# Substitutions in a nanobody designed against an acylphosphatase

Target, an acylphosphatase from an unclassified Elusimicrobiota bacterium: MRLSFRISGRVQGVGYRWFVKEAAAKHAVAGWVRNALDGAVEGEAQGGVPALDSFLKEIKSGHPWAEVQEAETQEMLDSQTAEKDFHIKPTA

Starting nanobody (VHH): DVQLQASGGGSVQAGGSLRLSCVASQNIESFYSTGWYRQVPGSQRERVALINNVRIRYAGSVEGRFTISRDNAKNSIYLQMNNLKPEDSAVYYCRADRLFNYWGQGTQVTVSS

The two are predicted to dock like this:
């Protein structure tokens, strides 16, 4: 399964993307994360449903300095991307 | 799969109180977060209150007047609304987040001056 996610709140400038990358490695989730120009953090995550569930739970509530206000997720149908790991991408 | 049923809306005079309830079809402890949103026609939904295992948050416009809570035994999320103002008039929606985001049907709150 592959998901797109978008995290809003005080989530930039606090090491949140590194936290997301570490959570992805911990739960064996592949994909990417980046800062969005509007102040959100966004990305895509791929893995088994239990792995994605644990990953999303951690990134929504586990960071000591980030203030996650809202998280939006959508299933990505027909995705052909298959990263081997999880990367931080440049701000767009 | 996940169903949320919101209730408790109605009409009140300014300064009055209402209590909204939202019953989930599944164990609410399984959600990462739960909350209440409101929408006035022609505007986007705005978050009013959120509760998760780490913290409770409120929109600035309702802080000190509204209280979110959960009752895990009843699979219910509540919004106690005190000192209501005409600008609080809206359709209120409950929301629960896990792998996906789930919305309840709205309940109308109307506050008369």
């Amino acid at each position: 399964m592959r998901l797109s996610f978008r995290i809003s709140g005080r989530v930039q400038g606090v090491g949140y993307r590194w936290f997301v990358k570490e959570a992805a490695a911990k739960h064996a989730v592949a994909g990417w994360v980046r800062n969005a120009l509007d102040g959100a953090v966004e990305g895509e995550a791929q893995g088994g449903v239990p792995a994605l569930d644990s990953f999303l739970k951690e990134i929504k509530s586990g960071h000591p300095w980030a203030e996650v206000q809202e998280a939006e997720t959508q299933e990505m149908l027909d995705s052909q991307t298959a990263e081997k790991d999880f990367h931080i991408k440049p701000t767009a | 799969d996940v169903q949320l049923q919101a209730s408790g809306g109605g009409s009140v005079q300014a300064g009055g109180s209402l209590r909204l309830s939202c019953v989930a079809s599944q164990n609410i402890e399984s959600f990462y977060s739960t909350g209440w949103y409101r929408q006035v026609p022609g505007s986007q939904r705005e978050r009013v209150a959120l509760i998760n295992n780490v913290r409770i948050r409120y929109a600035g416009s309702v802080e000190g007047r509204f209280t979110i809570s959960r009752d895990n035994a009843k699979n219910s999320i509540y919004l106690q609304m005190n000192n209501l103002k005409p600008e609080d008039s809206a359709v209120y929606y409950c929301r629960a987040d896990r792998l996906f985001n789930y919305w309840g049907q709205g309940t109308q709150v109307t506050v008369s001056s």

The site comprised a target helix bearing V49, L52, D53, L56, K57 and K60, the loop residue S61, the N-terminal strand at M1 and L3, and an acidic stretch from E67 to E75, mostly strand. The nanobody met the helix with Y32 of CDR1, while CDR3 spanned helix and strands. CDR2 and the framework residues Y37 and R47 covered S61 and the region from E67 to E70.

All structures and effects on binding were computed, and none was tested experimentally. Numbering runs sequentially along each chain, without an antibody scheme. Every substitution was made in the nanobody, and each variant was compared with the baseline, the best design up to that point.

## 1. Positions 54 and 55

The predicted effect of V to L at position 54 with R to D at position 55 was unfavorable. In the baseline's CDR2, V54 packed against target S61 and R55 grazed target E67. The variant had no reliable docked structure. An aspartate near E67 may have been repelled, but the substitutions were not tested separately.

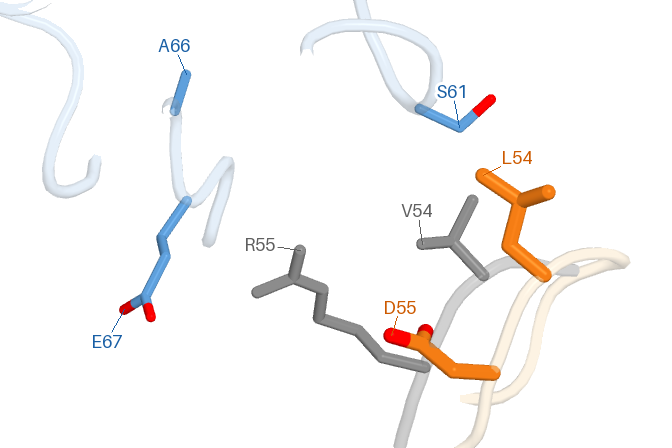
V to L at 54 and R to D at 55 near target S61, A66 and E67, with old side chains gray, new ones orange and target residues blue. The close-ups each come from a single predicted structure, whose polar contacts are dashed; some don't hold up in repeat predictions, and the text doesn't count them.

## 2. Position 100

F to L at position 100 was computed to be unfavorable against the target. The CDR3 phenylalanine had rested on target M1, Q74 and E75, and with leucine the nanobody could not be placed confidently. The smaller side chain may have covered too little of that surface in this version of the loop.

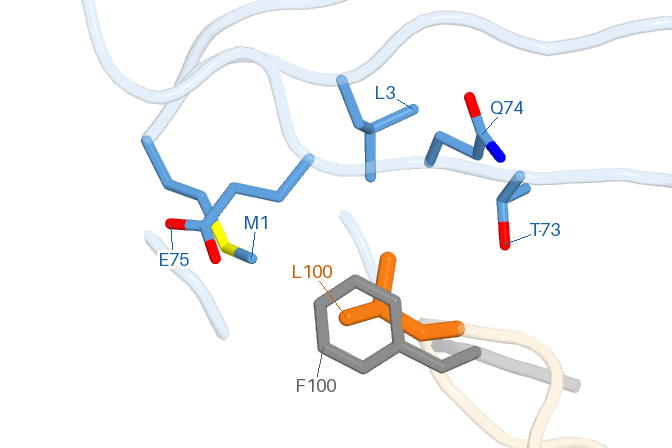
F to L at 100, with target M1, L3 and T73 to E75.

## 3. Positions 98, 99 and 101

In silico, R to G at position 98, L to M at position 99 and N to D at position 101 together lowered affinity. R98 had formed a salt bridge with target D53, L99 had packed on target M1, L3 and L52, and N101 had hydrogen-bonded to the backbone of target A71 and T73. The binding mode became uncertain, and any of these disturbances to CDR3 could have contributed.

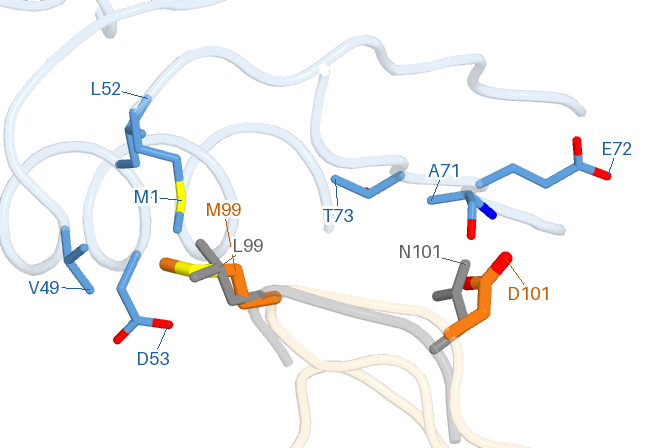
L to M at 99 and N to D at 101, with target M1, V49, L52, D53 and A71 to T73.

## 4. Position 54

V to Y at position 54 had essentially no predicted effect on binding. Tyrosine packed on target S61 as valine had, suggesting room for a larger group but little to gain from it. Elsewhere, nanobody R95 stopped packing on target E70. The baseline was kept.

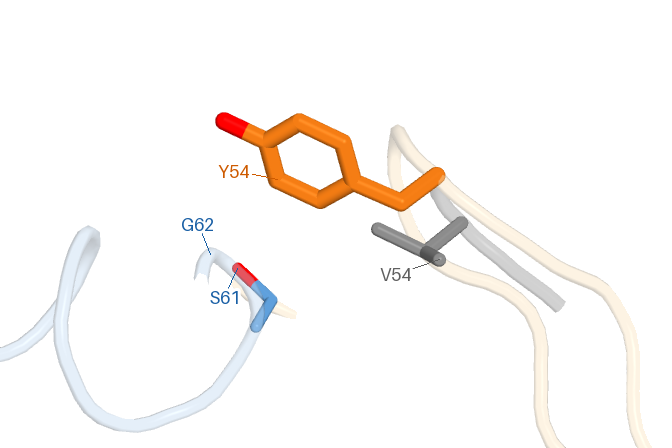
V to Y at 54, beside target S61 and G62.

## 5. Position 101

N to D at position 101, this time alone, was modeled as unfavorable. Asparagine had hydrogen-bonded to the backbone of target A71 and T73, whereas the aspartate variant found no convincing arrangement. Aspartate lacks the amide's hydrogen-bond donor and brings negative charge close to target E72, and either could explain the result.

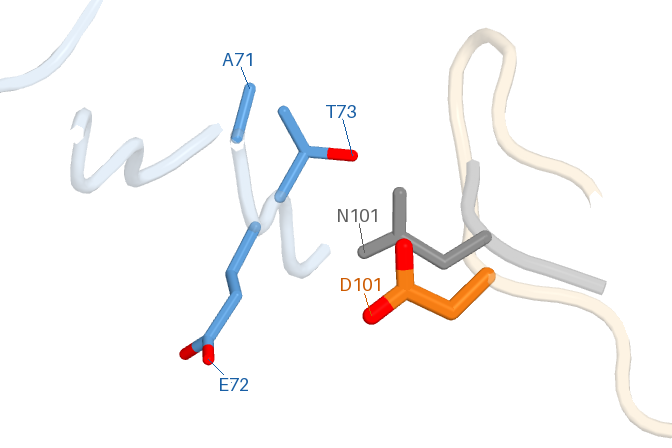
N to D at 101, beside target A71, E72 and T73.

## 6. Position 100

In silico, F to W at position 100 reduced affinity. Phenylalanine's packing on target M1, Q74 and E75 gave way to an ill-defined complex. The larger indole may have fitted poorly there. In the starting CDR3, neither a smaller nor a larger hydrophobic residue had matched phenylalanine.

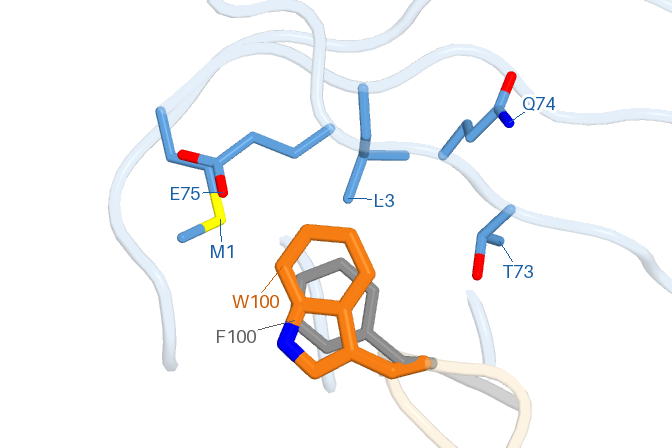
F to W at 100, with target M1, L3 and T73 to E75.

## 7. Positions 32, 55 and 98

The computed effect of Y to L at position 32, R to K at position 55 and R to L at position 98 was unfavorable. Y32 had lain along target D53, L56, K57 and K60, and both it and R98 had made polar contacts with D53. R55 had only brushed target E67. No dependable complex emerged, perhaps because neither leucine could offer D53 a polar group.

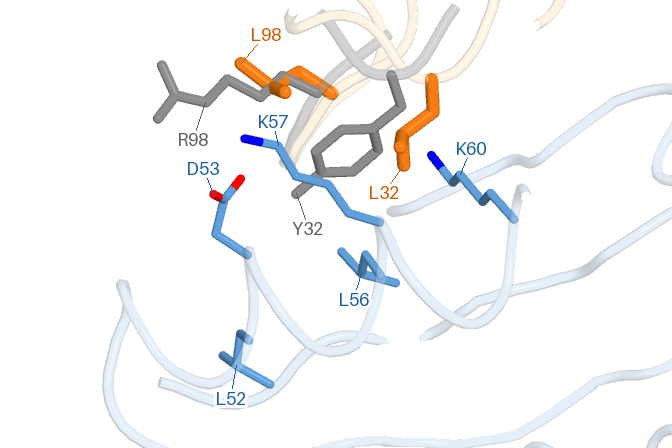
Y to L at 32 and R to L at 98, with target L52, D53, L56, K57 and K60.

## 8. Positions 54, 57 and 101

V to R at position 54, R to S at position 57 and N to D at position 101 were jointly predicted to be unfavorable. They altered the packing on target S61, a salt bridge to target E67 and the hydrogen bonds to the target strand, respectively, and the docking became unreliable. D101 had been detrimental alone, so little could be inferred about the other two.

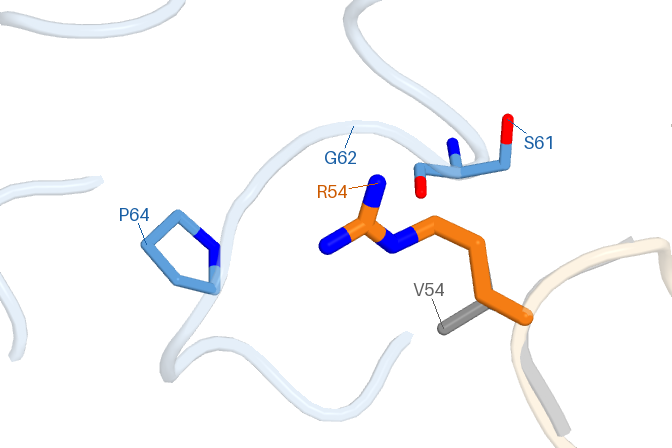
V to R at 54, near target S61, G62 and P64.

## 9. Positions 32, 99 and 100

In silico, Y to F at position 32, L to R at position 99 and F to I at position 100 weakened binding. The variant, whose placement was uncertain, lacked the tyrosine hydroxyl near target D53 and the ring on target M1, Q74 and E75. It also put a charge where L99 had met target M1, L3 and L52. Burying that charge was plausibly costly, although this was not isolated.

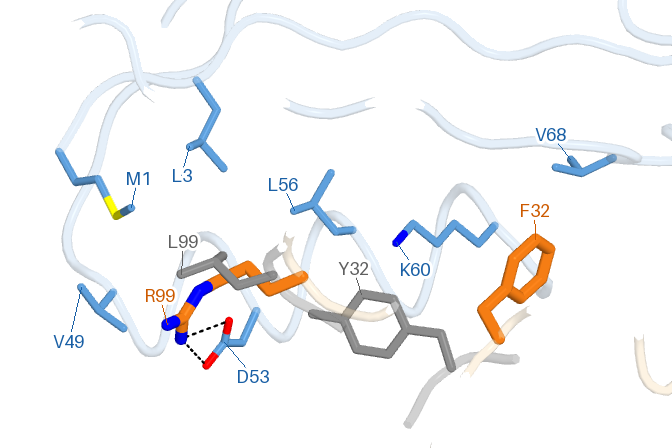
L to R at 99 and Y to F at 32, with target M1, L3, V49, D53, L56, K60 and V68.

## 10. Position 97

The predicted effect of D to A at position 97 was unfavorable. The CDR3 aspartate had formed a salt bridge with target K60, and without it no binding mode was well supported. The carboxylate may have mattered for that pairing, for the shape of the loop, or for both.

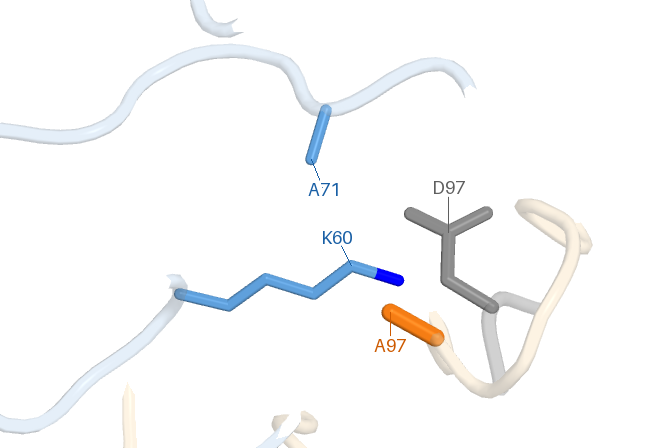
D to A at 97, with target K60 and A71.

## 11. Position 57

R to F at position 57 was computed to be about neutral against the target. The CDR2 arginine had packed and paired with target E67, while phenylalanine lay on target V68 and Q69 instead. Either the salt bridge contributed little or the new packing offset its loss. The baseline was unchanged.

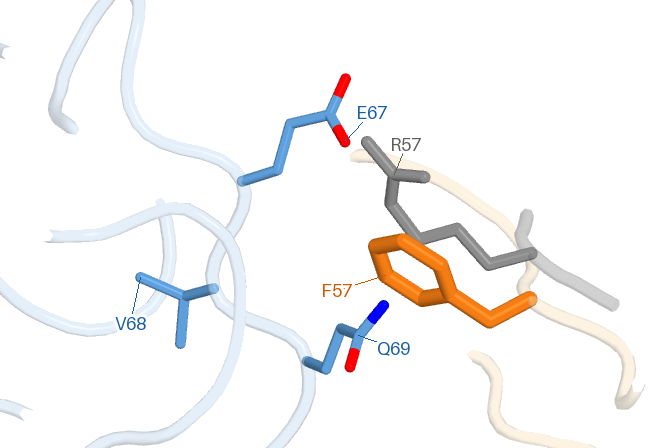
R to F at 57, beside target E67, V68 and Q69.

## 12. Positions 57, 98 and 100

In silico, R to T at position 57, R to Y at position 98 and F to L at position 100 together raised affinity, and this variant became the baseline. T57 made no persistent contact, Y98 packed on target D53 in place of the salt bridge, and L100 retained target Q74 and E75 but not M1. Nanobody L99 exchanged target L3 for D53, and nanobody V54 left target S61.

Two salt bridges were lost, and the contacts did not readily explain the gain. L100 had been unfavorable alone, so its effect apparently depended on the accompanying substitutions.

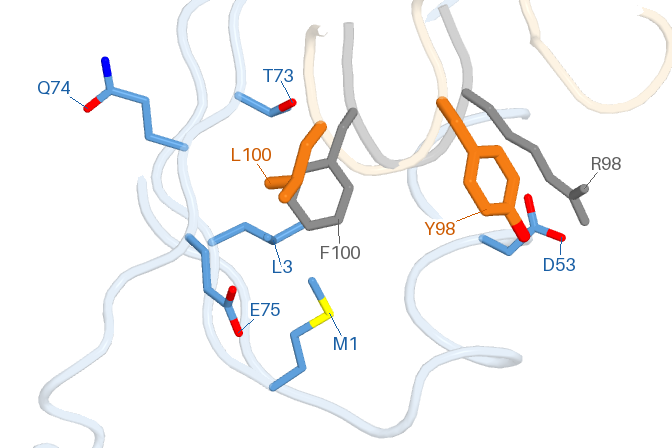
F to L at 100 and R to Y at 98, with target M1, L3, D53 and T73 to E75.

## 13. Positions 32 and 55

The modeled effect of Y to H at position 32 with R to Y at position 55 was favorable, and both were carried forward. H32 kept tyrosine's hydrogen bond to target D53 and its packing on L56, K57 and K60, and added a hydrogen bond to K60. Imidazole can both donate and accept, which may suit a place between an acid and an amine.

Y55 only skimmed target V68, where R55 had lacked a stable partner. In CDR3, the Y98 backbone gained a hydrogen bond to target K60, and L100 reached target T73. The contacts pointed toward H32, but the pair was not separated.

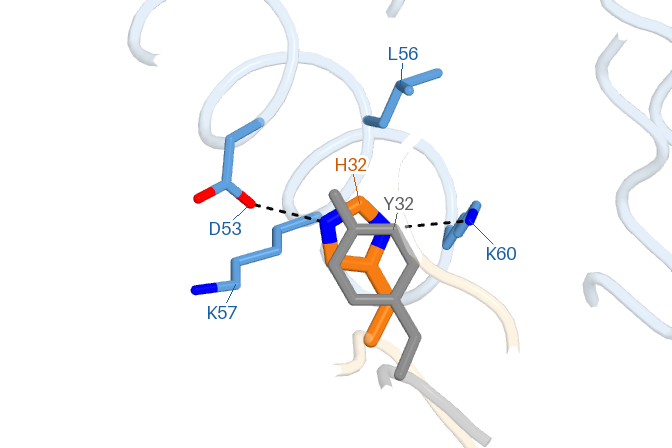
Y to H at 32, with target D53, L56, K57 and K60.

## 14. Positions 98 and 99

Y to H at position 98 with L to F at position 99 was predicted to be strongly unfavorable. Y98 had engaged target D53 and K60, while L99 had sat among target M1, V49, L52 and D53 and bonded to T73 through its backbone. The variant could not be docked with confidence. Reshaping two adjacent side chains may have unsettled the tip of CDR3.

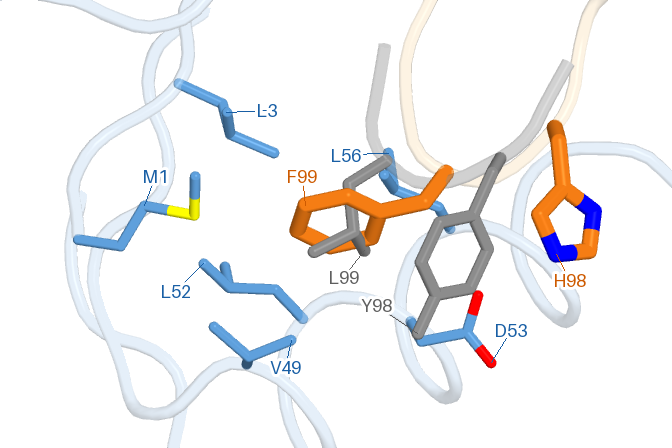
L to F at 99 and Y to H at 98, with target M1, L3, V49, L52, D53 and L56.

## 15. Position 53

In silico, N to L at position 53 increased affinity, giving a new baseline. The CDR2 asparagine had made no lasting contact, whereas leucine packed on target K57. A lysine offers several nonpolar methylene groups beneath its charge, and covering these probably accounted for the gain from this single substitution.

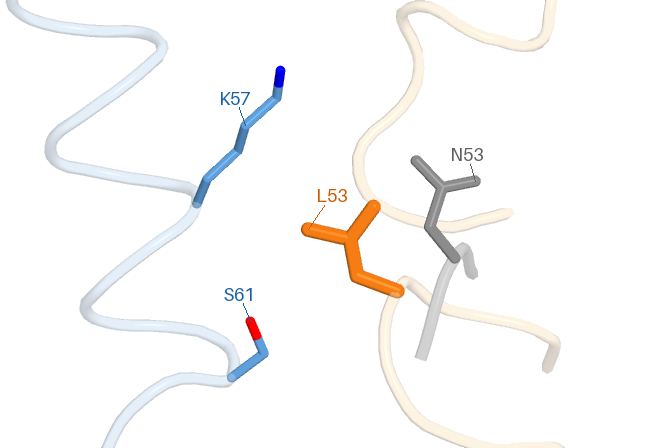
N to L at 53, beside target K57 and S61.

## 16. Positions 98 and 101

The computed effect of Y to G at position 98 with N to D at position 101 was strongly unfavorable. Glycine removed the ring on target D53 and probably loosened the loop. Aspartate replaced an amide that bonded to the backbone of target A71 and T73 and packed on E72. As with every earlier D101 variant, the complex was poorly defined.

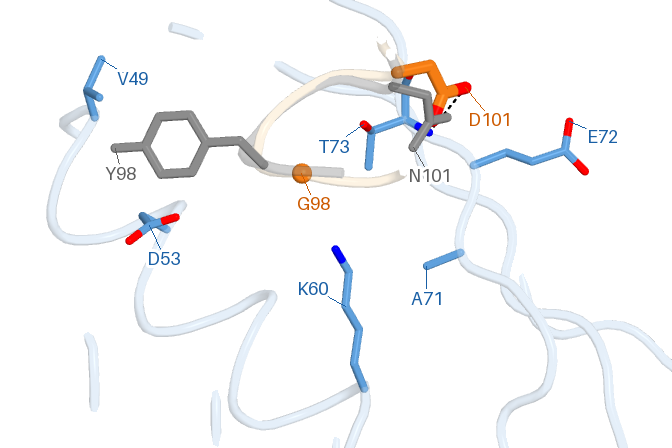
N to D at 101 and Y to G at 98, with target V49, D53, K60 and A71 to T73.

## 17. Positions 32, 55 and 99

H to W at position 32, Y to M at position 55 and L to F at position 99 were together modeled as strongly unfavorable. W32 gave up histidine's hydrogen bonds to target D53 and K60, bonding to S61 and packing on K60, V68 and E70 instead. M55 touched target E67 rather than V68, and F99 added target L3 and L56 to leucine's contacts.

Nanobody N52 gained a hydrogen bond to the backbone of target V68, but R47, L53 and Y98 lost contacts with target Q69, K57 and D53, respectively. The bulkier rings may have shifted the nanobody on the helix, at a cost the new contacts did not repay.

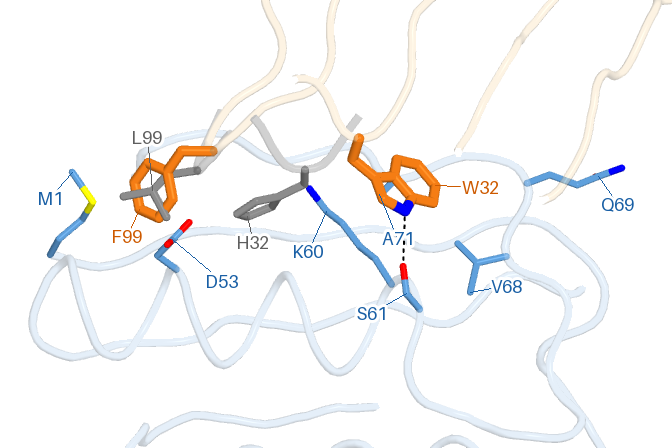
L to F at 99 and H to W at 32, with target M1, D53, K60, S61, V68, Q69 and A71.

## 18. Positions 28 and 54

In silico, I to V at position 28 with V to I at position 54 left affinity about the same, and the baseline was retained. Position 28 in CDR1 had no regular target contact with either residue. I54 packed on target S61 just as V54 did in the baseline, consistent with the earlier tolerance of tyrosine.

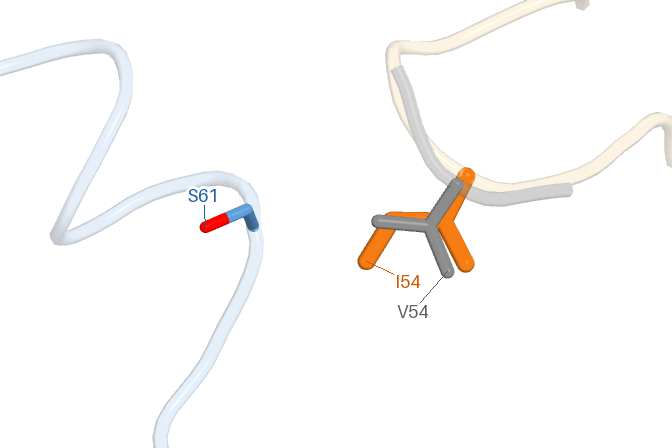
V to I at 54, beside target S61.

## 19. Positions 53, 55 and 97

The predicted effect of L to S at position 53, Y to F at position 55 and D to L at position 97 was strongly unfavorable, and no credible complex was obtained. Serine removed the leucine that packed on target K57, while Y55 had made only glancing contact with target V68. D97 by then touched target K60 and A71 only lightly, so any cost of replacing it may have involved loop shape. The individual contributions were unresolved.

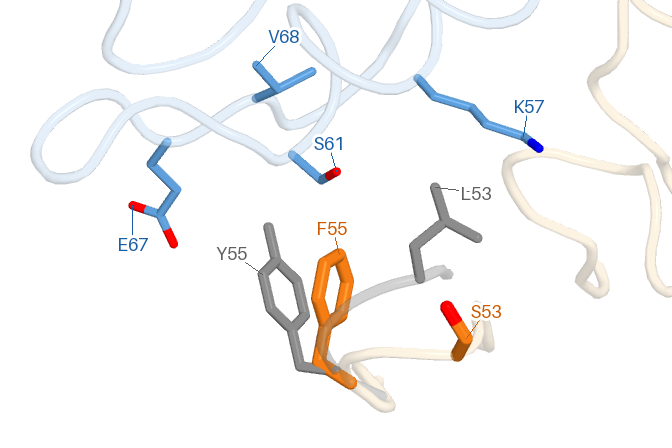
Y to F at 55 and L to S at 53, laid onto the baseline's pose, with target K57, S61, E67 and V68.

## Final design and target preferences

The best design overall was variant 15: DVQLQASGGGSVQAGGSLRLSCVASQNIESFHSTGWYRQVPGSQRERVALINLVYITYAGSVEGRFTISRDNAKNSIYLQMNNLKPEDSAVYYCRADYLLNYWGQGTQVTVSS

It differed from the start by H32, L53, Y55, T57, Y98 and L100. Its predicted binding was far better, although confidence in the modeled interface was moderate.

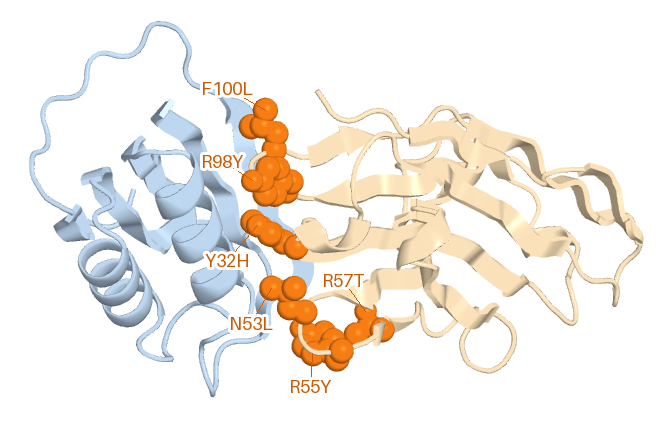
The final complex, with the target pale blue, the nanobody pale orange and side chains that differ from the start as orange spheres.

On the target helix, the predictions favored a compact polar ring at nanobody position 32, bonding to D53 and K60, and a nonpolar side chain at position 53 against K57. In CDR3 they favored L99 on the hydrophobic patch of target M1, V49 and L52, flanked by Y98 and L100, a pair that was beneficial as part of a combined change. They also favored retaining D97.

Along the acidic strand, the predictions favored a neutral amide at nanobody position 101 to bond with the backbone of target A71 and T73. Nanobody R95 paired with target E70 and E72, and Y37 and R47 bonded to E70 and the Q69 backbone, but these three were never substituted. Positions 54 and 57 tolerated some variation, and the salt bridges to target E67 and D53 proved dispensable in the models.

The clearest things to avoid were aspartate at position 101, alanine at position 97 and tryptophan at position 100, each predicted to be unfavorable alone. Glycine at 98, phenylalanine or arginine at 99, and leucine, phenylalanine or tryptophan at 32 appeared only in unfavorable combinations, so the computed evidence against them was less direct.